# Changes to a minibinder designed against profilin

The target was profilin from Dothideomycetes.

Target sequence: MREVVNAFKDKGDATGVKAVQSTGLHIAGEKFIVLKADERSLYGKKGREGIVIVKTTQALLVTHYPETVQPGAAANTVEQLADYLIGVGY

Starting minibinder sequence: NKKKKKKIKKKEEKLKVILIQLFLAMQNGGDPKEIERLKKELPKLIKELREMGASSVYFSSGGSISIGLVIAKTEEELDEALEEIINQ

Backbone model:
Amino acid sequence: MREVVNAFKDKGDATGVKAVQSTGLHIAGEKFIVLKADERSLYGKKGREGIVIVKTTQALLVTHYPETVQPGAAANTVEQLADYLIGVGY
Amino acid sequence: NKKKKKKIKKKEEKLKVILIQLFLAMQNGGDPKEIERLKKELPKLIKELREMGASSVYFSSGGSISIGLVIAKTEEELDEALEEIINQ
Repeated sequence: MREVVNAFKDKGDATGVKAVQSTGLHIAGEKFIVLKADERSLYGKKGREGIVIVKTTQALLVTHYPETVQPGAAANTVEQLADYLIGVGY
Repeated sequence: NKKKKKKIKKKEEKLKVILIQLFLAMQNGGDPKEIERLKKELPKLIKELREMGASSVYFSSGGSISIGLVIAKTEEELDEALEEIINQ
């Protein structure tokens, strides 16, 4: 599935809405509702579980969190880690 | 080379452990000195794995958190690696 790659490259339509925000994101045959999608970050949820993907300069952080983790907390942690990697050149 | 692949796998496992430890410590308000130590170890492992031509990806579904790292030199390589992960 190329949906995640396309989501990072998709500039959106005239309203700025990316295609995956309307169709959902499919990873390994599972559909995730897209909570956020921009040039660097993609957040998805499937029920009470979620995924956070953040692209840095030379790395891609892929995080899957279970229902016991708060989505906002998971996203903040991954974004902070991504910022650190970018700051040290990765 | 079987010996090189074994070394890469050991470093990938170390990277996975450090990523999980760092994520959990940052998430749960862990010891700042331990967080700083883990943060400094992370780029060292990334550099070593990249020089050996390896990438590290860990992803599981279910009740436990998983965090993986894809290592590449260019955005094109990141996009290709991401496509491979998704198509699994």

All structures and outcomes below were predicted rather than measured, and real binding may differ.

Trial 1. Carrying Y58W, L69I and D79N, the binder was predicted to bind about as well as the starting design. In its second strand, I69 lay against target A59 and L61 just as leucine had, while W58 made no lasting contact. In its third helix, N79 traded salt bridges with target K9 and K55 for a hydrogen bond to K55, suggesting that a negative charge was dispensable there. The starting design remained the current lead.

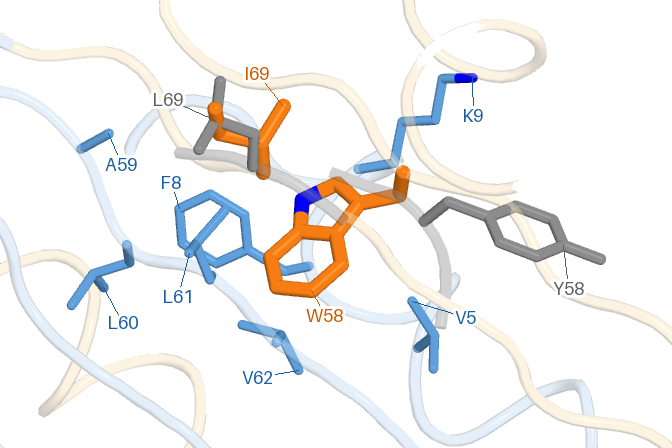
L69I and Y58W near target A59, L61 and V62, with the old binder overlaid on the new pose and old side chains gray, new ones orange and target residues blue. The close-ups each come from a single predicted structure, whose polar contacts are dashed; the text goes by what most predictions agree on, which may be fewer bonds.

Trial 2. Grafting L19M, L22F and D79P onto the current lead loosened its predicted grip. Binder F22 reached target T77 as well as L81, and M19 stayed peripheral. P79 touched target K9 but formed no salt bridges, and binder K39 lost its backbone hydrogen bond with target Y84. Proline lacks a backbone amide hydrogen and may have disturbed the third helix, although it was not tested alone.

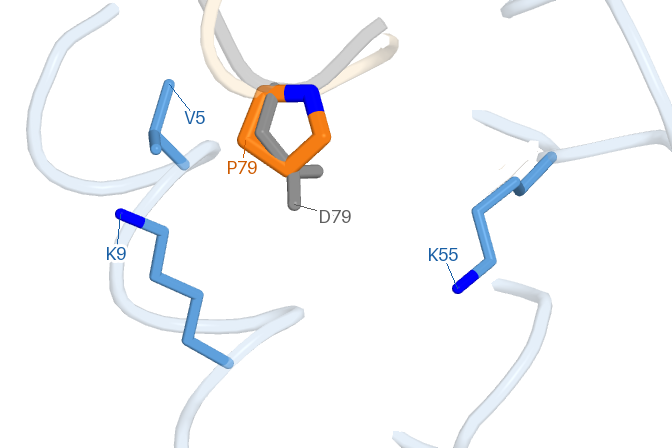
D79P beside target V5, K9 and K55.

Trial 3. The predicted verdict on L82M and N87S was steady binding, and neither was kept. L82, in the binder's third helix, had rested against target V4, F8 and L60; methionine lay against I53 and L60 instead. S87 gave up the contact with target M1. This greasy patch of the target apparently tolerated another flexible, nonpolar side chain.

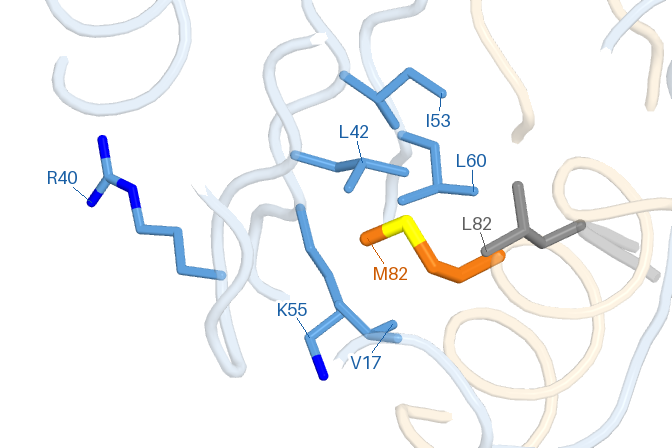
L82M near target I53, K55 and L60, with the old binder overlaid on the new pose.

Trial 4. With A72R and E83N, the binder was unchanged in predicted binding, and the current lead stood. R72, in the loop after the second strand, kept the backbone hydrogen bond to target Q58 but brought a like charge near target K55. N83 exchanged a salt bridge with target R2 for a hydrogen bond to the backbone of target A28. New contacts, including a salt bridge from binder E75 to target K9, may have compensated.

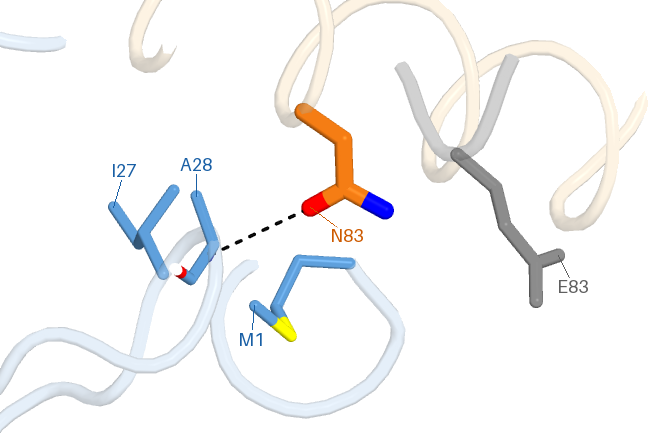
E83N near target M1, I27 and A28, with the old binder overlaid on the new pose.

Trial 5. Introducing K47E and I67A weakened the modelled hold on the target. E47, in the binder's second helix, gained packing and a hydrogen bond with target Y90. Binder I67 had only brushed target L61, V62, T63 and L81, and alanine fell short of both leucines; nearby, binder I65 lost target P66. Removing nonpolar bulk from the strand may have outweighed the new bond.

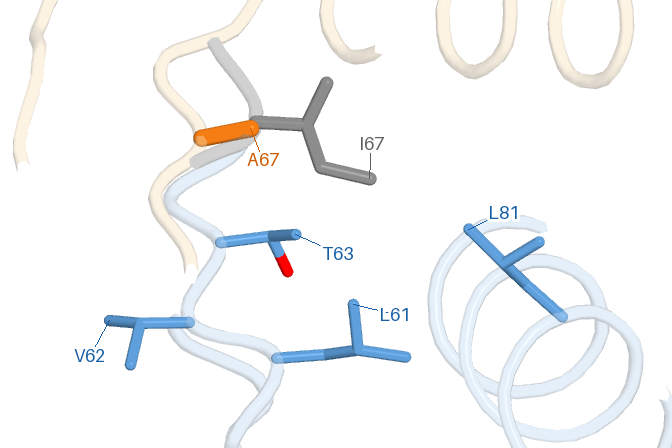
I67A beside target L61, V62, T63 and L81.

Trial 6. For L19K, D79E and I86L, the computed verdict was worsened binding, and the binder shifted on the target. K19 lost leucine's faint contact with target L81. E79 retained aspartate's charge but not its salt bridges with target K9 and K55, while L86 moved from target M1 and V4 to I27. With the whole pose altered, no single change could be blamed.

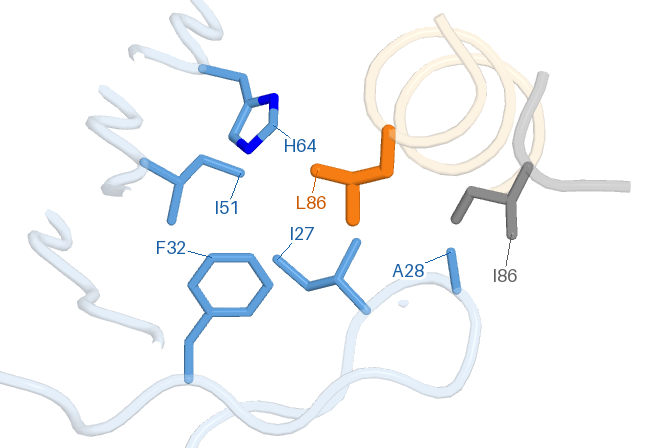
I86L near target I27, A28 and F32, with the old binder overlaid on the new pose.

Trial 7. Carrying I65M and D79F, the binder was improved in predicted binding and became the current lead. M65, in the second strand, kept target Y65 and P66 and exchanged T63 for V69. F79 gave up aspartate's salt bridges but nestled against target V5, F8, K9 and K55. Lysine side chains are nonpolar along much of their length, so this apparently charged site could plausibly accommodate an aromatic ring. Either change, or both, may have produced the gain.

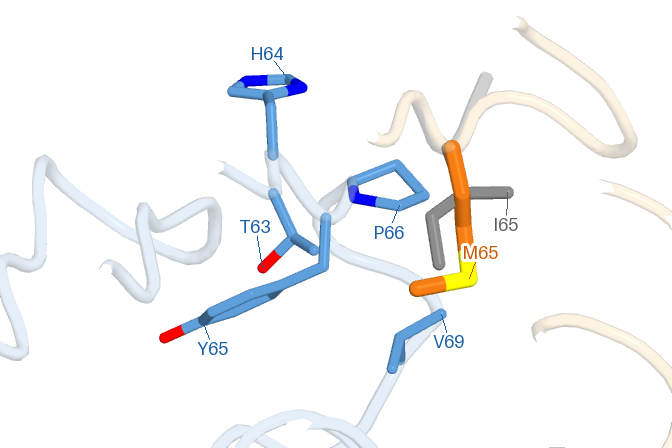
I65M beside target T63, Y65, P66 and V69.

Trial 8. Adding Q27R and L78Y to the current lead loosened its expected grip. In the binder's first helix, R27 still touched target T77 but lost glutamine's hydrogen bond to it and the contact with target A73. Binder L78 had fitted against target Q58, A59 and L60, whereas tyrosine retained only L60. Both larger side chains thus engaged less of the target, suggesting a poorer fit.

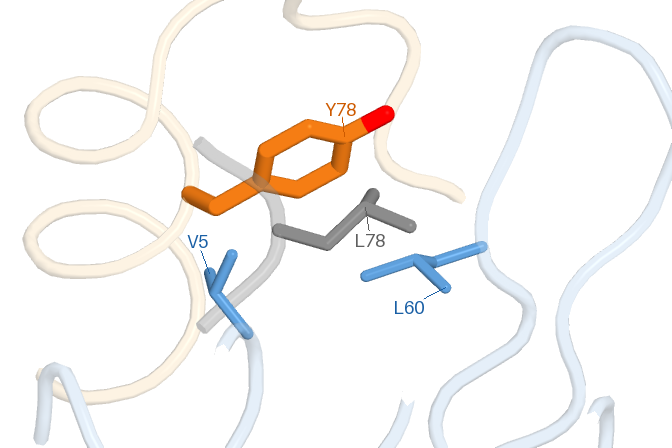
L78Y near target V5 and L60, with the old binder overlaid on the new pose.

Trial 9. The verdict on M26L and K39W was a decline in predicted binding. Binder L26 touched target T77 in place of Q80 and L81. W39, in the second helix, spread across target Q80, L81 and Y84 but lacked the backbone hydrogen bond with Y84 seen with lysine. The ring may have competed with position 26 for the same stretch of target helix.

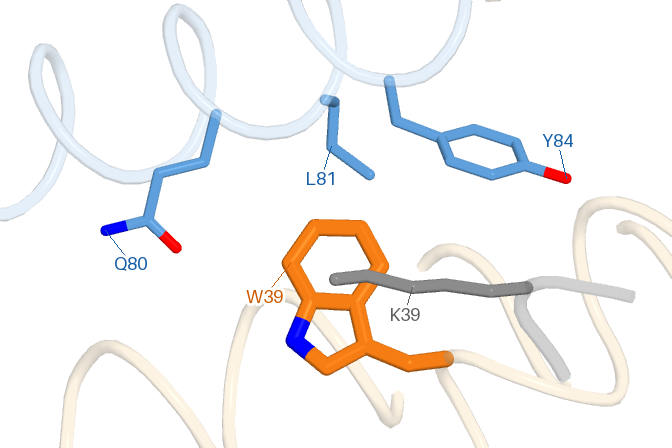
K39W beside target Q80, L81 and Y84.

Trial 10. Bearing P43K and S64G, the binder was predicted to bind better, and both changes entered the current lead. Binder P43 had contacted target Y84, V88 and Y90, of which lysine kept only V88, and G64 withdrew from close contact with target P66. Elsewhere, binder R50, L69 and L82 gained target Y90, L61 and F8, respectively. Removing a helical proline or making the loop more flexible may have helped the binder settle, since the local contacts did not explain the gain.

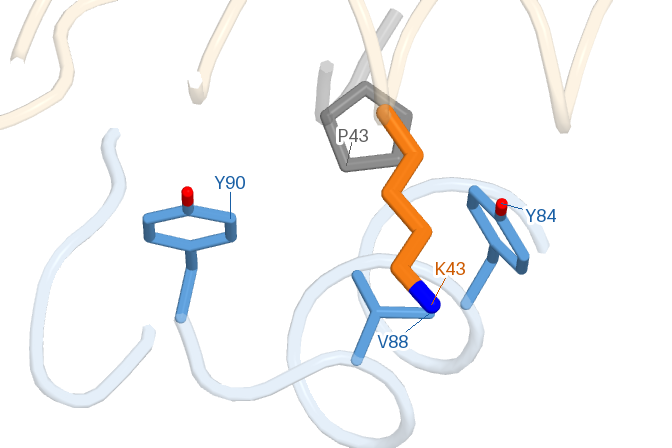
P43K beside target Y84, V88 and Y90.

Trial 11. Grafting F23M, Q27A and L42H onto the current lead greatly loosened its predicted grip. In the first helix, F23 had covered target T63, T77 and V78, but methionine lay against L81 instead. A27 lost target A73 and barely reached T77. Binder H42 gained a hydrogen bond to target Y84, while the second strand lost packing against target A59, L60 and P66. Trimming neighbouring side chains together may have undermined the first helix's support.

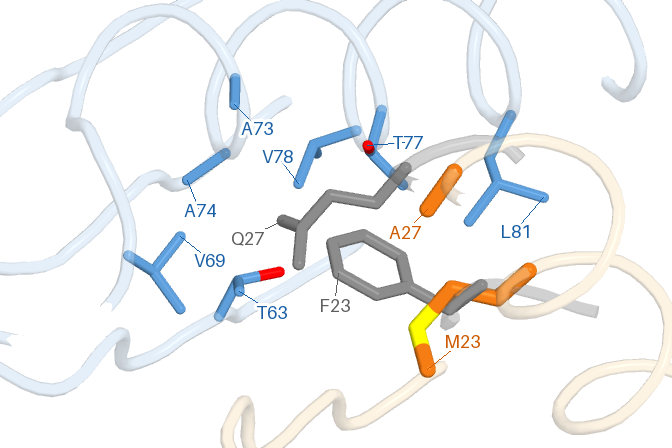
F23M and Q27A near target T63, A73, T77, V78 and L81.

Trial 12. For F23M paired with A72G, the modelled verdict was steady binding, and the current lead was retained. Binder M23 touched only target T63. G72 preserved the hydrogen bond to target Q58, which needs no side chain, and binder K73 also bonded to that residue's backbone. F23M alone was therefore unlikely to explain the large loss in trial 11.

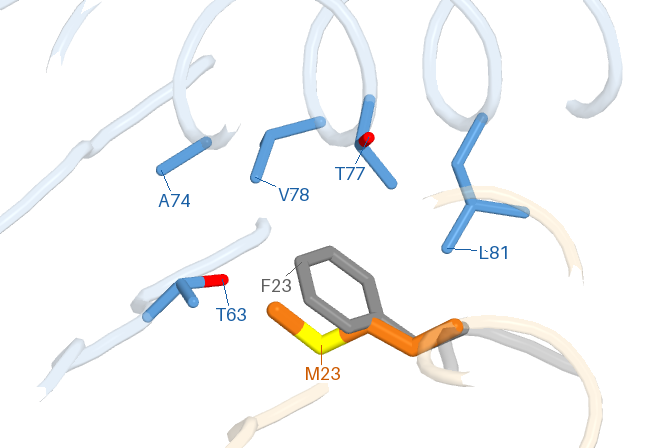
F23M beside target T63, T77 and V78.

Trial 13. Carrying L69R, V70T and L82F, the binder was severely impaired in predicted binding, and it could not be placed reliably on the target. Previously, binder L69 had lain against target L61, V70 against L60, and L82 against V4, F8, I53 and L60. Charge, polarity and extra bulk probably suited this nonpolar region poorly, but the new contacts were unknown and the effects inseparable.

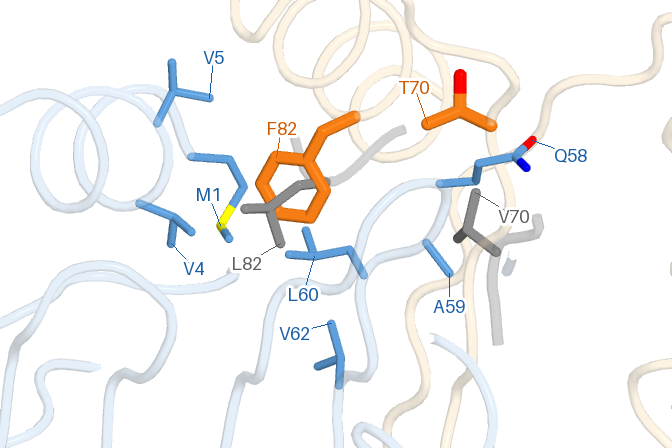
L82F and V70T shown with target V4, V5, L60 and V62.

Trial 14. Placing F23M and I85L in the current lead reduced its expected hold. Here M23 kept phenylalanine's contacts with target T63, T77 and V78, and L85 touched target V62 as isoleucine had. Binder L82, however, lost target F8 and I53. Because F23M had been tolerated in trial 12, a disturbance of the third helix by L85 was a plausible, unproven cause.

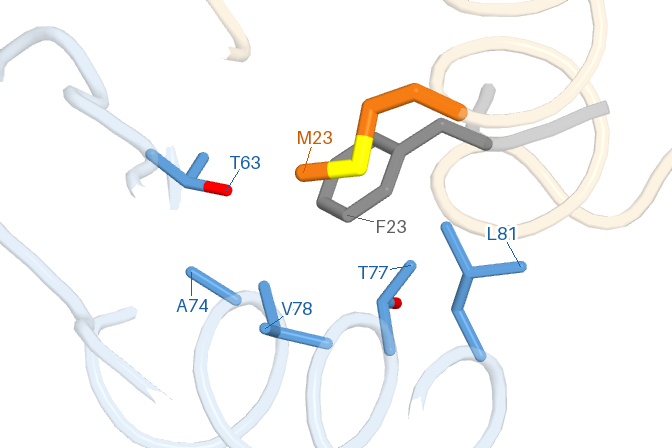
F23M near target T63, A74, T77 and V78.

Trial 15. The computed verdict on K43V and N87Y was poorer binding. Binder V43 touched target Y84 as well as V88, and Y87 kept the contact with target M1. However, binder K39 lost its backbone hydrogen bond with target Y84, R50 lost target Y90, and L82 lost target I53. Valine, like proline, favors helices less than lysine does, which may have mattered more than its extra contact.

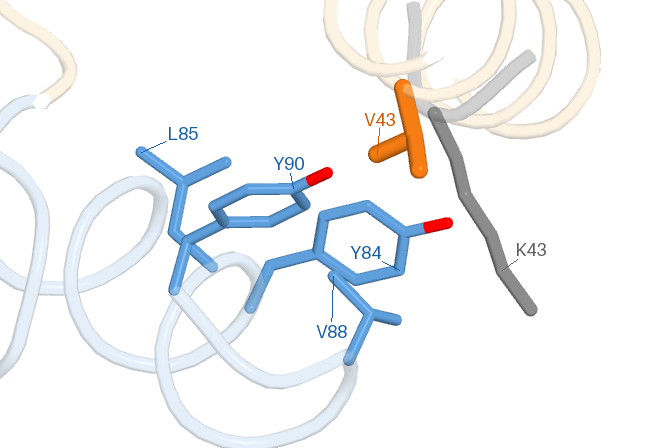
K43V beside target Y84, V88 and Y90.

Trial 16. With K40Y, G68V and E80K, the binder showed improved predicted binding and became the current lead. Y40 only grazed target Y84, as lysine had, and position 80 remained without a stable contact. V68 kept glycine's backbone hydrogen bond to target V62, and adjacent binder I67 gained packing against target T63. Valine favors strands and may have stiffened this one, although the contacts revealed little and no change was isolated.

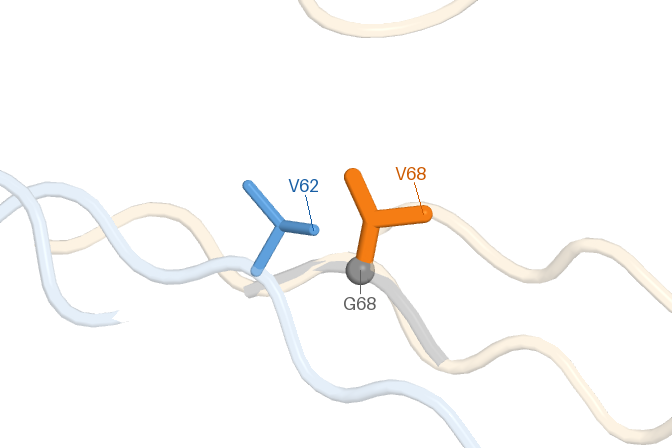
G68V beside target V62.

Trial 17. Grafting A72Q and E83Q onto the current lead sharply loosened its predicted grip. Q72 lost the backbone hydrogen bond to target Q58, and Q83 lost both the salt bridge with target R2 and the contact with V5. Binder I71 parted from target A59 and Y90, and binder K73 approached the like-charged target K55. Since other changes at both positions were tolerated in trial 4, disruption at the end of the strand seemed a likelier cause than lost charge alone.

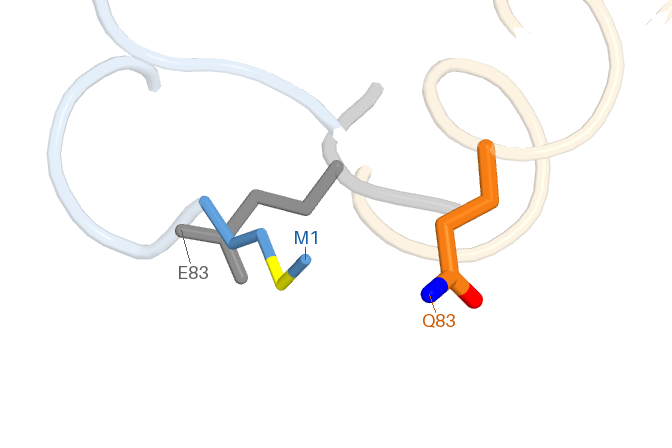
E83Q near target M1, with the old binder overlaid on the new pose.

The best design was that of trial 16, carrying K40Y, P43K, S64G, I65M, G68V, D79F and E80K. It was predicted to bind far better than the starting design, with a confidently modelled interface.

Final sequence: NKKKKKKIKKKEEKLKVILIQLFLAMQNGGDPKEIERLKYELKKLIKELREMGASSVYFSSGGGMSIVLVIAKTEEELFKALEEIINQ

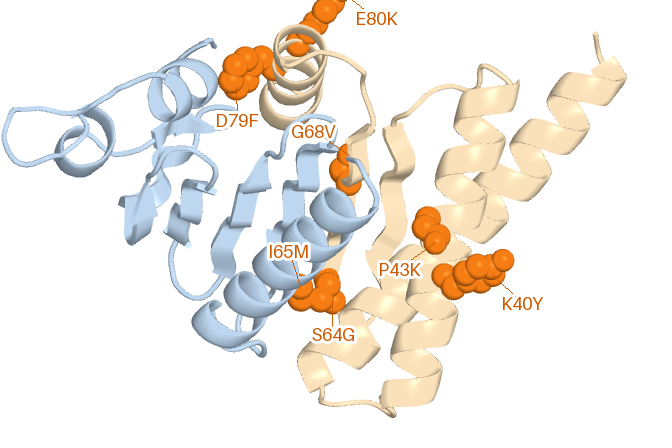
The final complex, with the target pale blue, the binder pale orange and side chains that differ from the start as orange spheres.

Overall, the predictions favored a binder strand paired along the target, with binder S66, V68, V70 and A72 making backbone hydrogen bonds to target H64, V62, L60 and Q58. Nonpolar side chains suited binder positions 65 and 67 to 71. In the third helix, they favored leucine-sized residues at 78 and 82, isoleucine at 85 and 86, and an aromatic ring at 79 against target V5, F8, K9 and K55. Binder E75 and E83 supplied flanking salt bridges to target K55 and R2, though the latter was sometimes dispensable.

Along the target helix spanning A73 to V88, the predictions favored a large nonpolar residue at binder position 23, methionine at 26, glutamine at 27 and lysine at 39 and 43, with binder I46 and R50 against target Y90. They disfavored helical prolines, a shortened side chain at 67, charged or polar residues at 69 and 70, and bulky rings at 39, 78 and 82. Because changes were always made in groups, these preferences remained inferences.